The target is a Rap1a immunity protein domain-containing protein from Pseudomonadota. The site is a largely helical surface with a short loop, and the binder is an antibody Fv.

Target sequence: MPKKLSPFSFVKHLLVSCLLLTTAALATSTATRADFIDGNALQLYCTSQNPTDDAICIVYITGAVDAFTTVDLFSEKSSDNKRVFCMPEGIQPDALKATTMTWMQRPEANLDFAATLLIWGAMKNSYGCPE

Starting design: VH: QVQLVQSGAEVKKPGASVKVSCKGSGYTFTSYTMHWVRQAPGQRLEWIGEILILLQYKKYNQKFKGRVTLTVDISASTAYMELSSLRSEDTAVYYCARFRLGRYGGFDIWGQGTLVTVSS VL: DVVMTQSPLSLPVTPGEPASISCRSSQSLVTGAGINSLNWYLQKPGQSPQLLIYGASNRASGVPDRFSGSGSGTDFTLKISRVEAEDVGVYYCMQDNTYPPTFGQGTKVEIK

The two are predicted to dock like this:
């Protein structure tokens, strides 16, 4: 079916398209982020005295750090770029947890950020490579 | 089929150390947390500590912090508990126990126990 | 530490009769997910403990239906509807809601 041959038909299609886009954008913008957890959730698990919550905390943080170092490895091999993180050999999971919690408890920390963004900042601050 | 088999009984002098082993079989060893619990004669069961095997992440009862070390050999599916600076009060049966991860907790599989006797 | 208090500490029972064991914690065992983190174990003579009940009311695999757990918050009960000879031993409650996990004193169940 031919659709846009007149100025009035074009404007009506534009207005309807804008309304559909704005309603879809509003529906998308009112949904929670697709991220799995934010800093508030991470802090809840990591400060809990419950053994299951503590296990969740450590698994999440170590998983994020593994992903960061994997990406860091690919960046180094595919370009002249230096690594972002200079992780000590044999670093322990409890050290990663402690570093992350200290970072997140700073006054300027925004716990509404994705948990992985907060973990990244903690690792960069404590284990970032020298220039 | 799922089982935890511990090392045999030990007799130690005060001030010595003991290392108890716990071998898991019939399940994916790295998918669980291993816990250690002891029972002195006439006393309650007492939690010593845990190790999340895959990541070797450890937590200790503060009562034992500084004297207990938990380790694993993943290739041998074996966990270890070492207790140092032994005293007569450390005479007990020592158990390893597998912790249920997920919605509910609990120790669903226990080793047979290892008697450690501390005497001069 | 969370204190776990069992009652009674000794429970002689005639076979075929019911038994009831009480466990009280010094603080609530309700997790952030709304689950009661209370477990029951039986240690038969000469054996290691075995899990009977988890989450206050769920029977572990292989546990007969004559065992039931109930309670919430700080007060919990284990019931055996009809005690059998194989049920003798020491029953322990345990909380795993808060480090360190802690056990009750034990209740020795025996046939009179």

All structures and binding effects here are computed, and only experiments could confirm them. Numbering runs sequentially along each chain and follows no antibody scheme. Binder residues are marked heavy or light, and unmarked residues are the target's.

At the start, heavy L55 and heavy Y57 in CDR-H2 rest on the target's helices, while light N97 and light Y99 in CDR-L3 hold the loop at N50 and Q49. Each trial makes one substitution in the template, the best design so far, and is compared with it.

What does heavy Y57M do? The tyrosine hydrogen-bonds to target D54 and K97 and lies against D54, I58, P93 and D94. The substitution is expected to hurt. The variant cannot be placed reliably on the target, plausibly because methionine supplies neither a broad ring nor a hydroxyl.

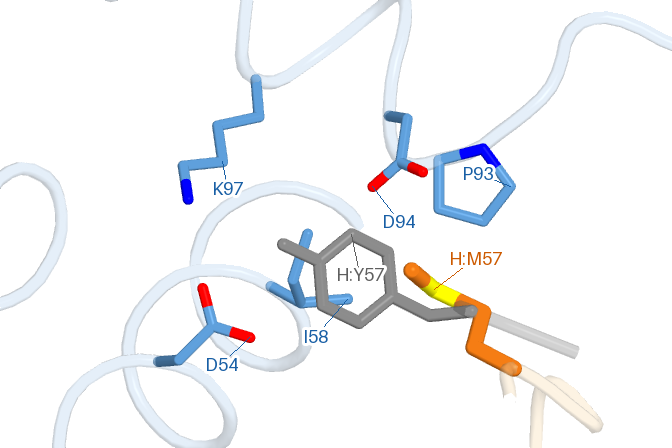
Heavy Y57M, with the old side chain in gray, the new one in orange, and target D54, I58, P93, D94 and K97 in blue. Here and below, any dashes link polar atoms that lie close in one sampled model; the text counts only contacts that most of the models share.

How about light T98N, where a CDR-L3 threonine grazes target Q49 and P51? Predicted binding stays about level, and the template is kept. The asparagine settles against Q49, heavy F99 meets P51, and light N97 pairs its backbone with that of N50, yet these contacts bring no clear benefit.

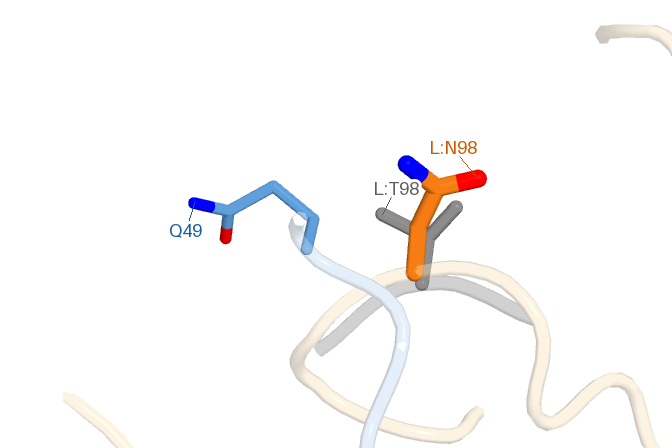
Light T98N beside target Q49.

Can heavy Y57N put a polar amide in place of the tyrosine that bonds to target D54 and K97? This is expected to hurt, and no dependable binding arrangement emerges. Asparagine can form hydrogen bonds but is much shorter, so together with methionine it suggests that the ring's reach and surface matter.

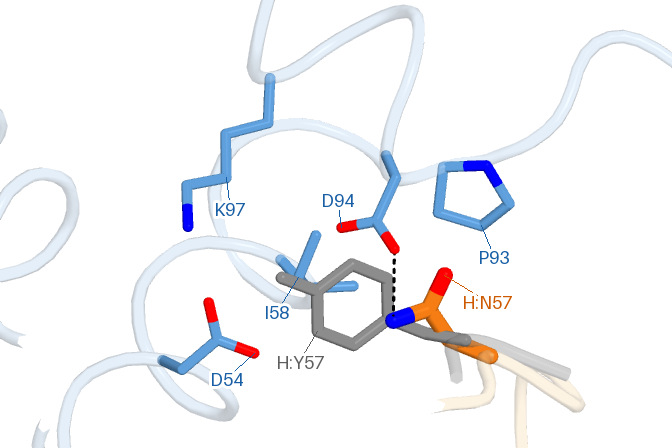
Heavy Y57N with target D54, I58, P93, D94 and K97.

What follows from heavy L52D, at a CDR-H2 leucine in light contact with target I58 and V59? The prediction is that it hurts, leaving the binder's placement uncertain. A carboxylate probably pays to shed water beside these nonpolar side chains, and the acidic target surface nearby may repel it.

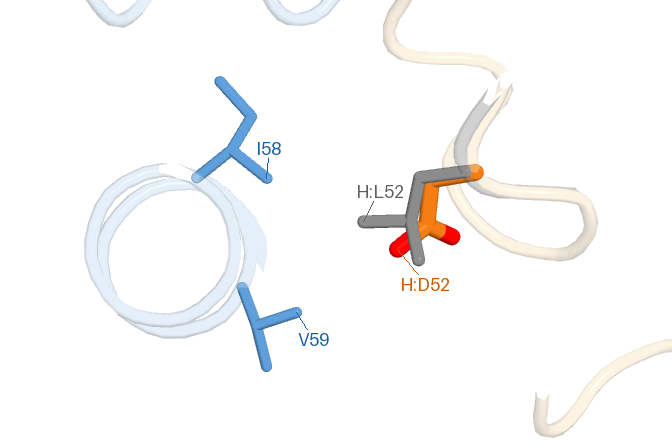
Heavy L52D near target I58 and V59.

Does heavy R103E matter, given that this CDR-H3 arginine has no lasting contact with the target? It is expected to help greatly, and the variant becomes the template. The glutamate makes a hydrogen bond with target T52 that involves backbone. Heavy Y104 now lies on T52 and bonds to D53, heavy L52 meets A55, and heavy E50 is no longer close to the like-charged D54, although light N97 loses a backbone hydrogen bond to N50. Adding an acid seems odd against an acidic site, so the likelier explanation is a reseating of the loop or the whole interface.

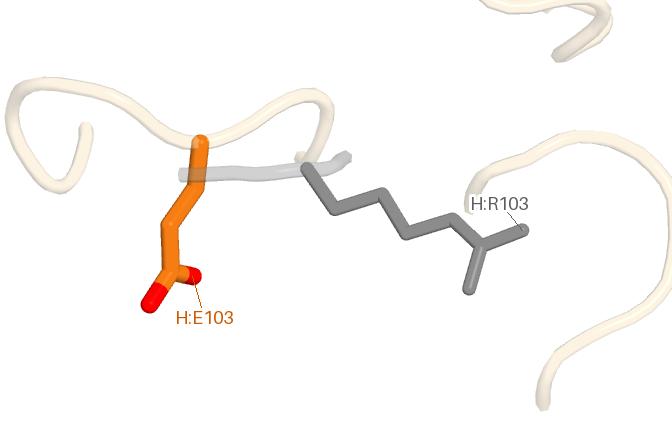
Heavy R103E, with no target residue close enough to be drawn.

What happens with light Y99S? The tyrosine pairs its backbone with that of target Q49 and presses on Q49, P51 and D54. The change is expected to hurt badly, and the modelled complex has no trustworthy pose. Serine has the same backbone atoms, so the missing side-chain bulk is the probable cause.

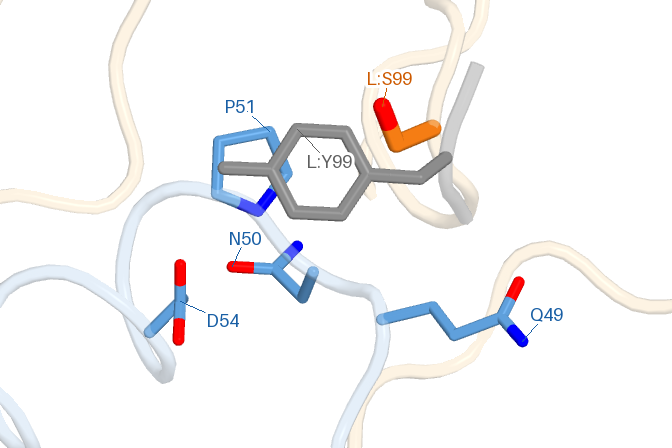
Light Y99S with target Q49, N50, P51 and D54.

How does a larger ring fare in heavy Y104W, where tyrosine rests on target T52 and hydrogen-bonds to D53? Tryptophan is expected to hurt. It still covers T52 but loses the D53 bond, and the contacts of heavy E103 with T52 and heavy L52 with A55 also go. The indole apparently cannot stand in for the hydroxyl, and its bulk may shift the neighbors.

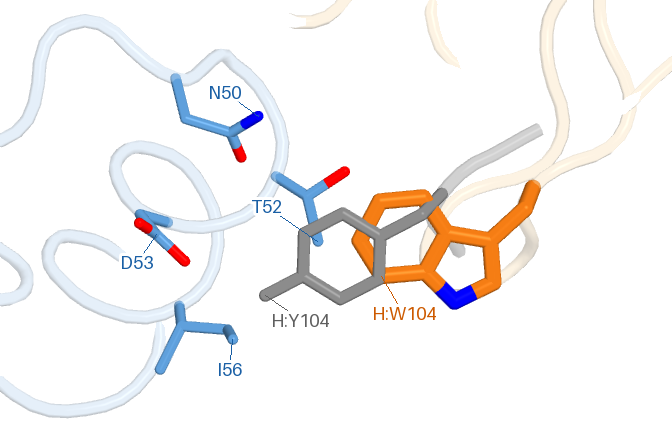
Heavy Y104W with target N50, T52, D53 and I56.

And light D96M, at a CDR-L3 aspartate that only brushes target N50 and P51? This one is expected to help and is carried forward. The methionine lies against P51 and gains a backbone hydrogen bond with N50, while heavy Y104 also reaches N50. A flexible nonpolar chain likely suits the proline ring better than a charge does.

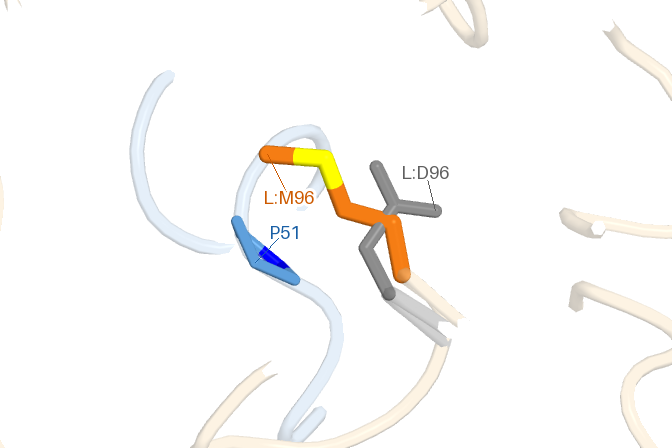
Light D96M beside target P51.

What comes of light G32I, which gives a side chain to a CDR-L1 glycine with no regular target contact? The substitution is predicted to help, so it joins the template. Isoleucine reaches target L44, Y45 and D53. It probably extends the interface by covering the hydrophobic leucine and tyrosine, which glycine cannot reach.

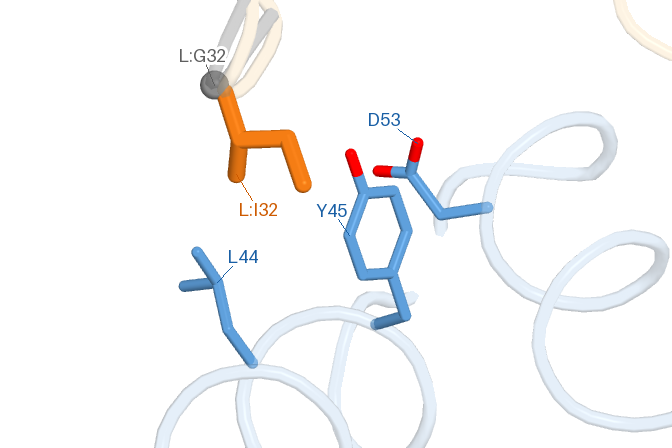
Light G32I with target L44, Y45 and D53.

What if a side chain is removed, as in heavy L101G, where a CDR-H3 leucine just skims target A55? Losing it is expected to hurt. Glycine makes no stable contact, and heavy L52 comes away from A55. The leucine may brace the neighboring loops, or glycine may make CDR-H3 too flexible.

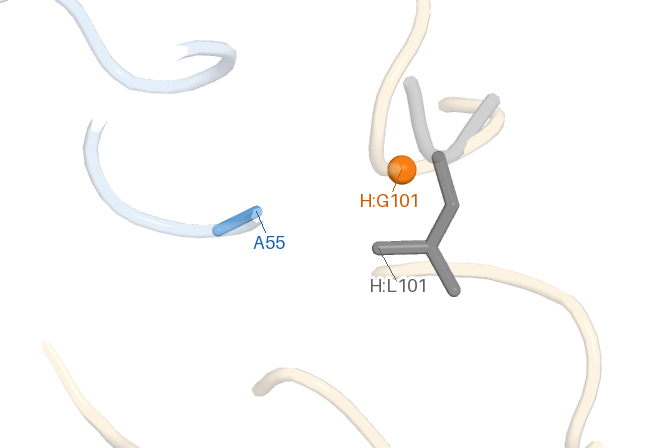
Heavy L101G near target A55.

How does light Y99L compare? In the current template, the tyrosine hydrogen-bonds to target D54 as well as pairing backbones with Q49 and covering Q49, P51 and D54. Leucine is expected to hurt. It keeps the backbone bond and the P51 contact, but gives up the other packing and the D54 bond, which suggests that hydrophobic bulk does only part of the job.

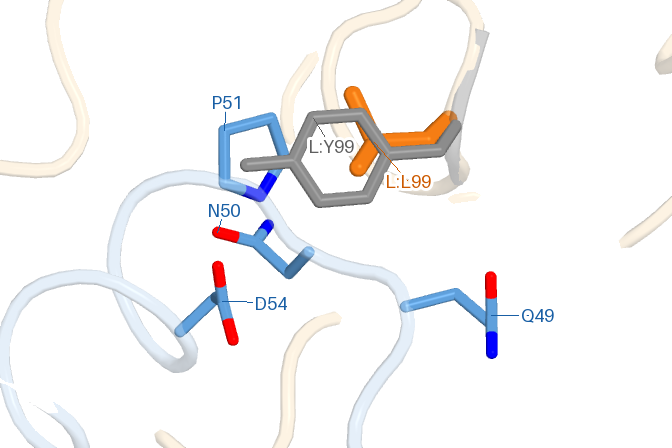
Light Y99L with target Q49, N50, P51 and D54.

What is the effect of light S37K, at a CDR-L1 serine on the fringe of target N50? It is expected to hurt a great deal. The lysine hydrogen-bonds to T52, but heavy Y104 loses its hold on N50, T52 and D53. The long side chain seems to displace that tyrosine, making one bond at the cost of a more valuable set of contacts.

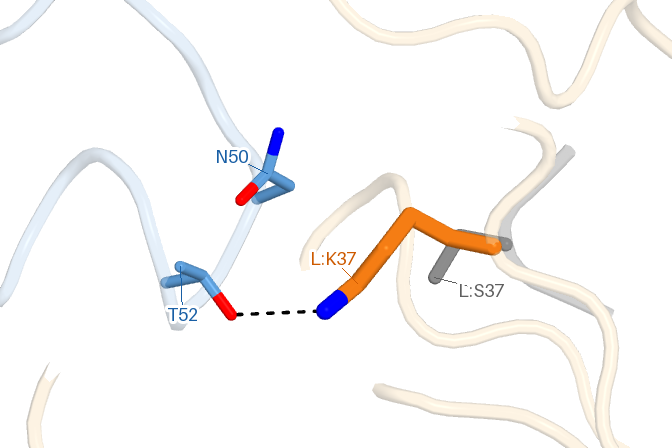
Light S37K with target N50 and T52.

Does the extra length of light N97Q make a difference? The asparagine has a backbone-to-backbone bond and further hydrogen bonding with target N50. Little change is expected, and the template keeps asparagine. Glutamine makes the same bonds, so either amide appears to fit.

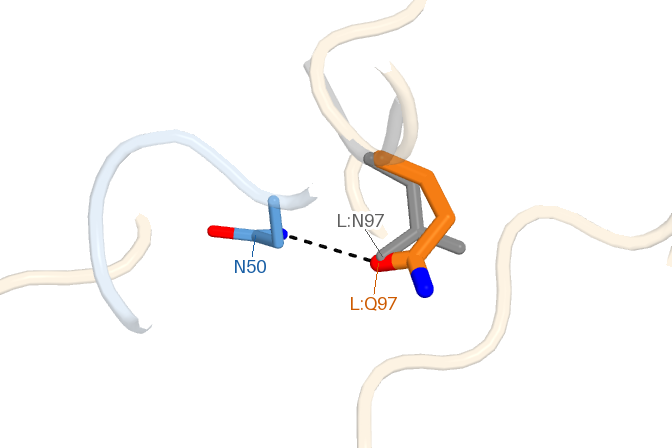
Light N97Q beside target N50.

What about heavy E50I, which removes a CDR-H2 acid that now only grazes target P51? It is expected neither to help nor to hurt appreciably, and is not carried forward. Isoleucine finds no steady contact, though heavy L52 and heavy L55 both settle onto I58. With the glutamate already clear of D54 in this template, there may be little repulsion to relieve.

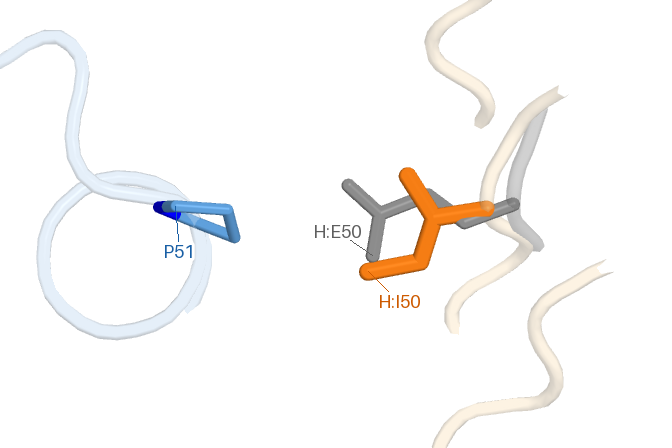
Heavy E50I near target P51.

Can a flexible chain, in light Y99M, replace the ring that spans target Q49, P51 and D54? The swap is predicted to hurt. Like leucine, methionine retains only the Q49 backbone bond and the P51 contact, probably because it lacks the flat face and polar tip.

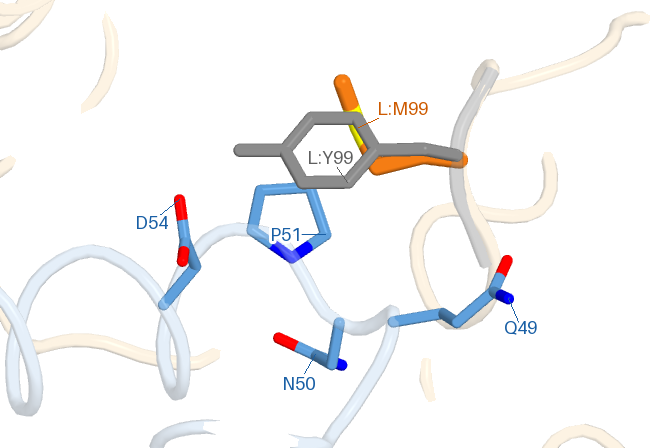
Light Y99M with target Q49, N50, P51 and D54.

What does light Y99F do, removing only the hydroxyl from the tyrosine that bonds to target D54? It too is expected to hurt. Phenylalanine preserves the backbone bond and the packing on Q49, P51 and D54, but the D54 hydrogen bond disappears and heavy E50 again sits near that aspartate. The hydroxyl therefore seems to matter in its own right, perhaps partly by keeping the two acids apart.

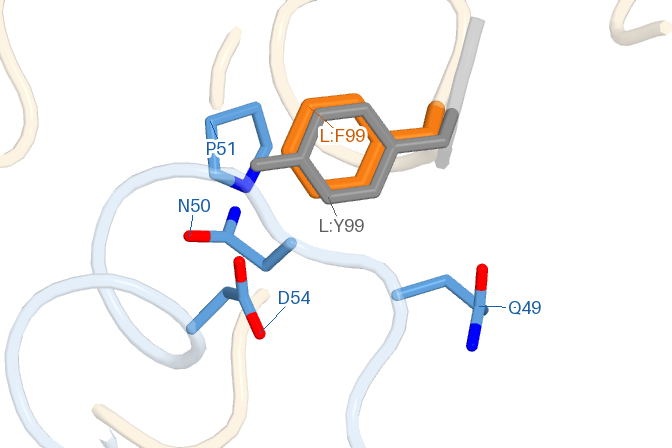
Light Y99F with target Q49, N50, P51 and D54.

The best design overall carries heavy R103E, light D96M and light G32I. It is predicted to bind far better than the start, with a confidently modelled interface.

Final design: VH: QVQLVQSGAEVKKPGASVKVSCKGSGYTFTSYTMHWVRQAPGQRLEWIGEILILLQYKKYNQKFKGRVTLTVDISASTAYMELSSLRSEDTAVYYCARFRLGEYGGFDIWGQGTLVTVSS VL: DVVMTQSPLSLPVTPGEPASISCRSSQSLVTIAGINSLNWYLQKPGQSPQLLIYGASNRASGVPDRFSGSGSGTDFTLKISRVEAEDVGVYYCMQMNTYPPTFGQGTKVEIK

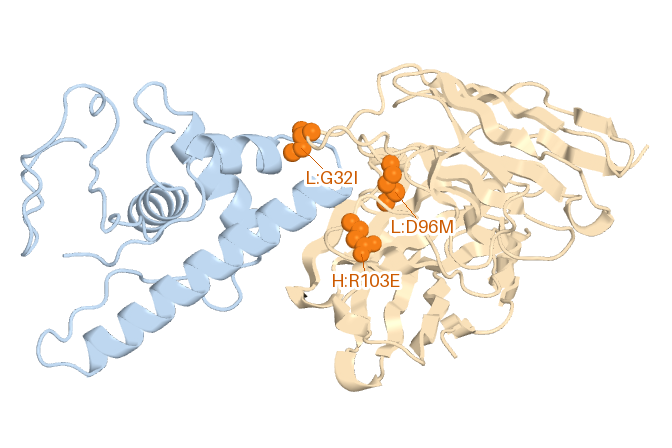
The whole final complex, with the target in pale blue, the binder in pale orange, and side chains that differ from the start as orange spheres.

Against this target, the predictions favor tyrosines that combine ring packing with a hydrogen bond to an aspartate: heavy Y57 and light Y99 at target D54, and heavy Y104 at D53. Around them they favor nonpolar side chains, with light M96 on target P51, light I32 on L44 and Y45, and heavy L52 on A55, seemingly supported by heavy L101. Heavy L55 covers V59 and T62, though no trial tests it. Glutamate is strongly preferred to arginine at heavy 103, and CDR-L3 holds target Q49 and N50 through backbone bonds, with either amide acceptable at light 97.

The predictions argue against replacing those tyrosines, even with another aromatic where that is tried. They also disfavor an acid at heavy 52, glycine at heavy 101, and lysine at light 37, where the small serine appears to leave room for heavy Y104.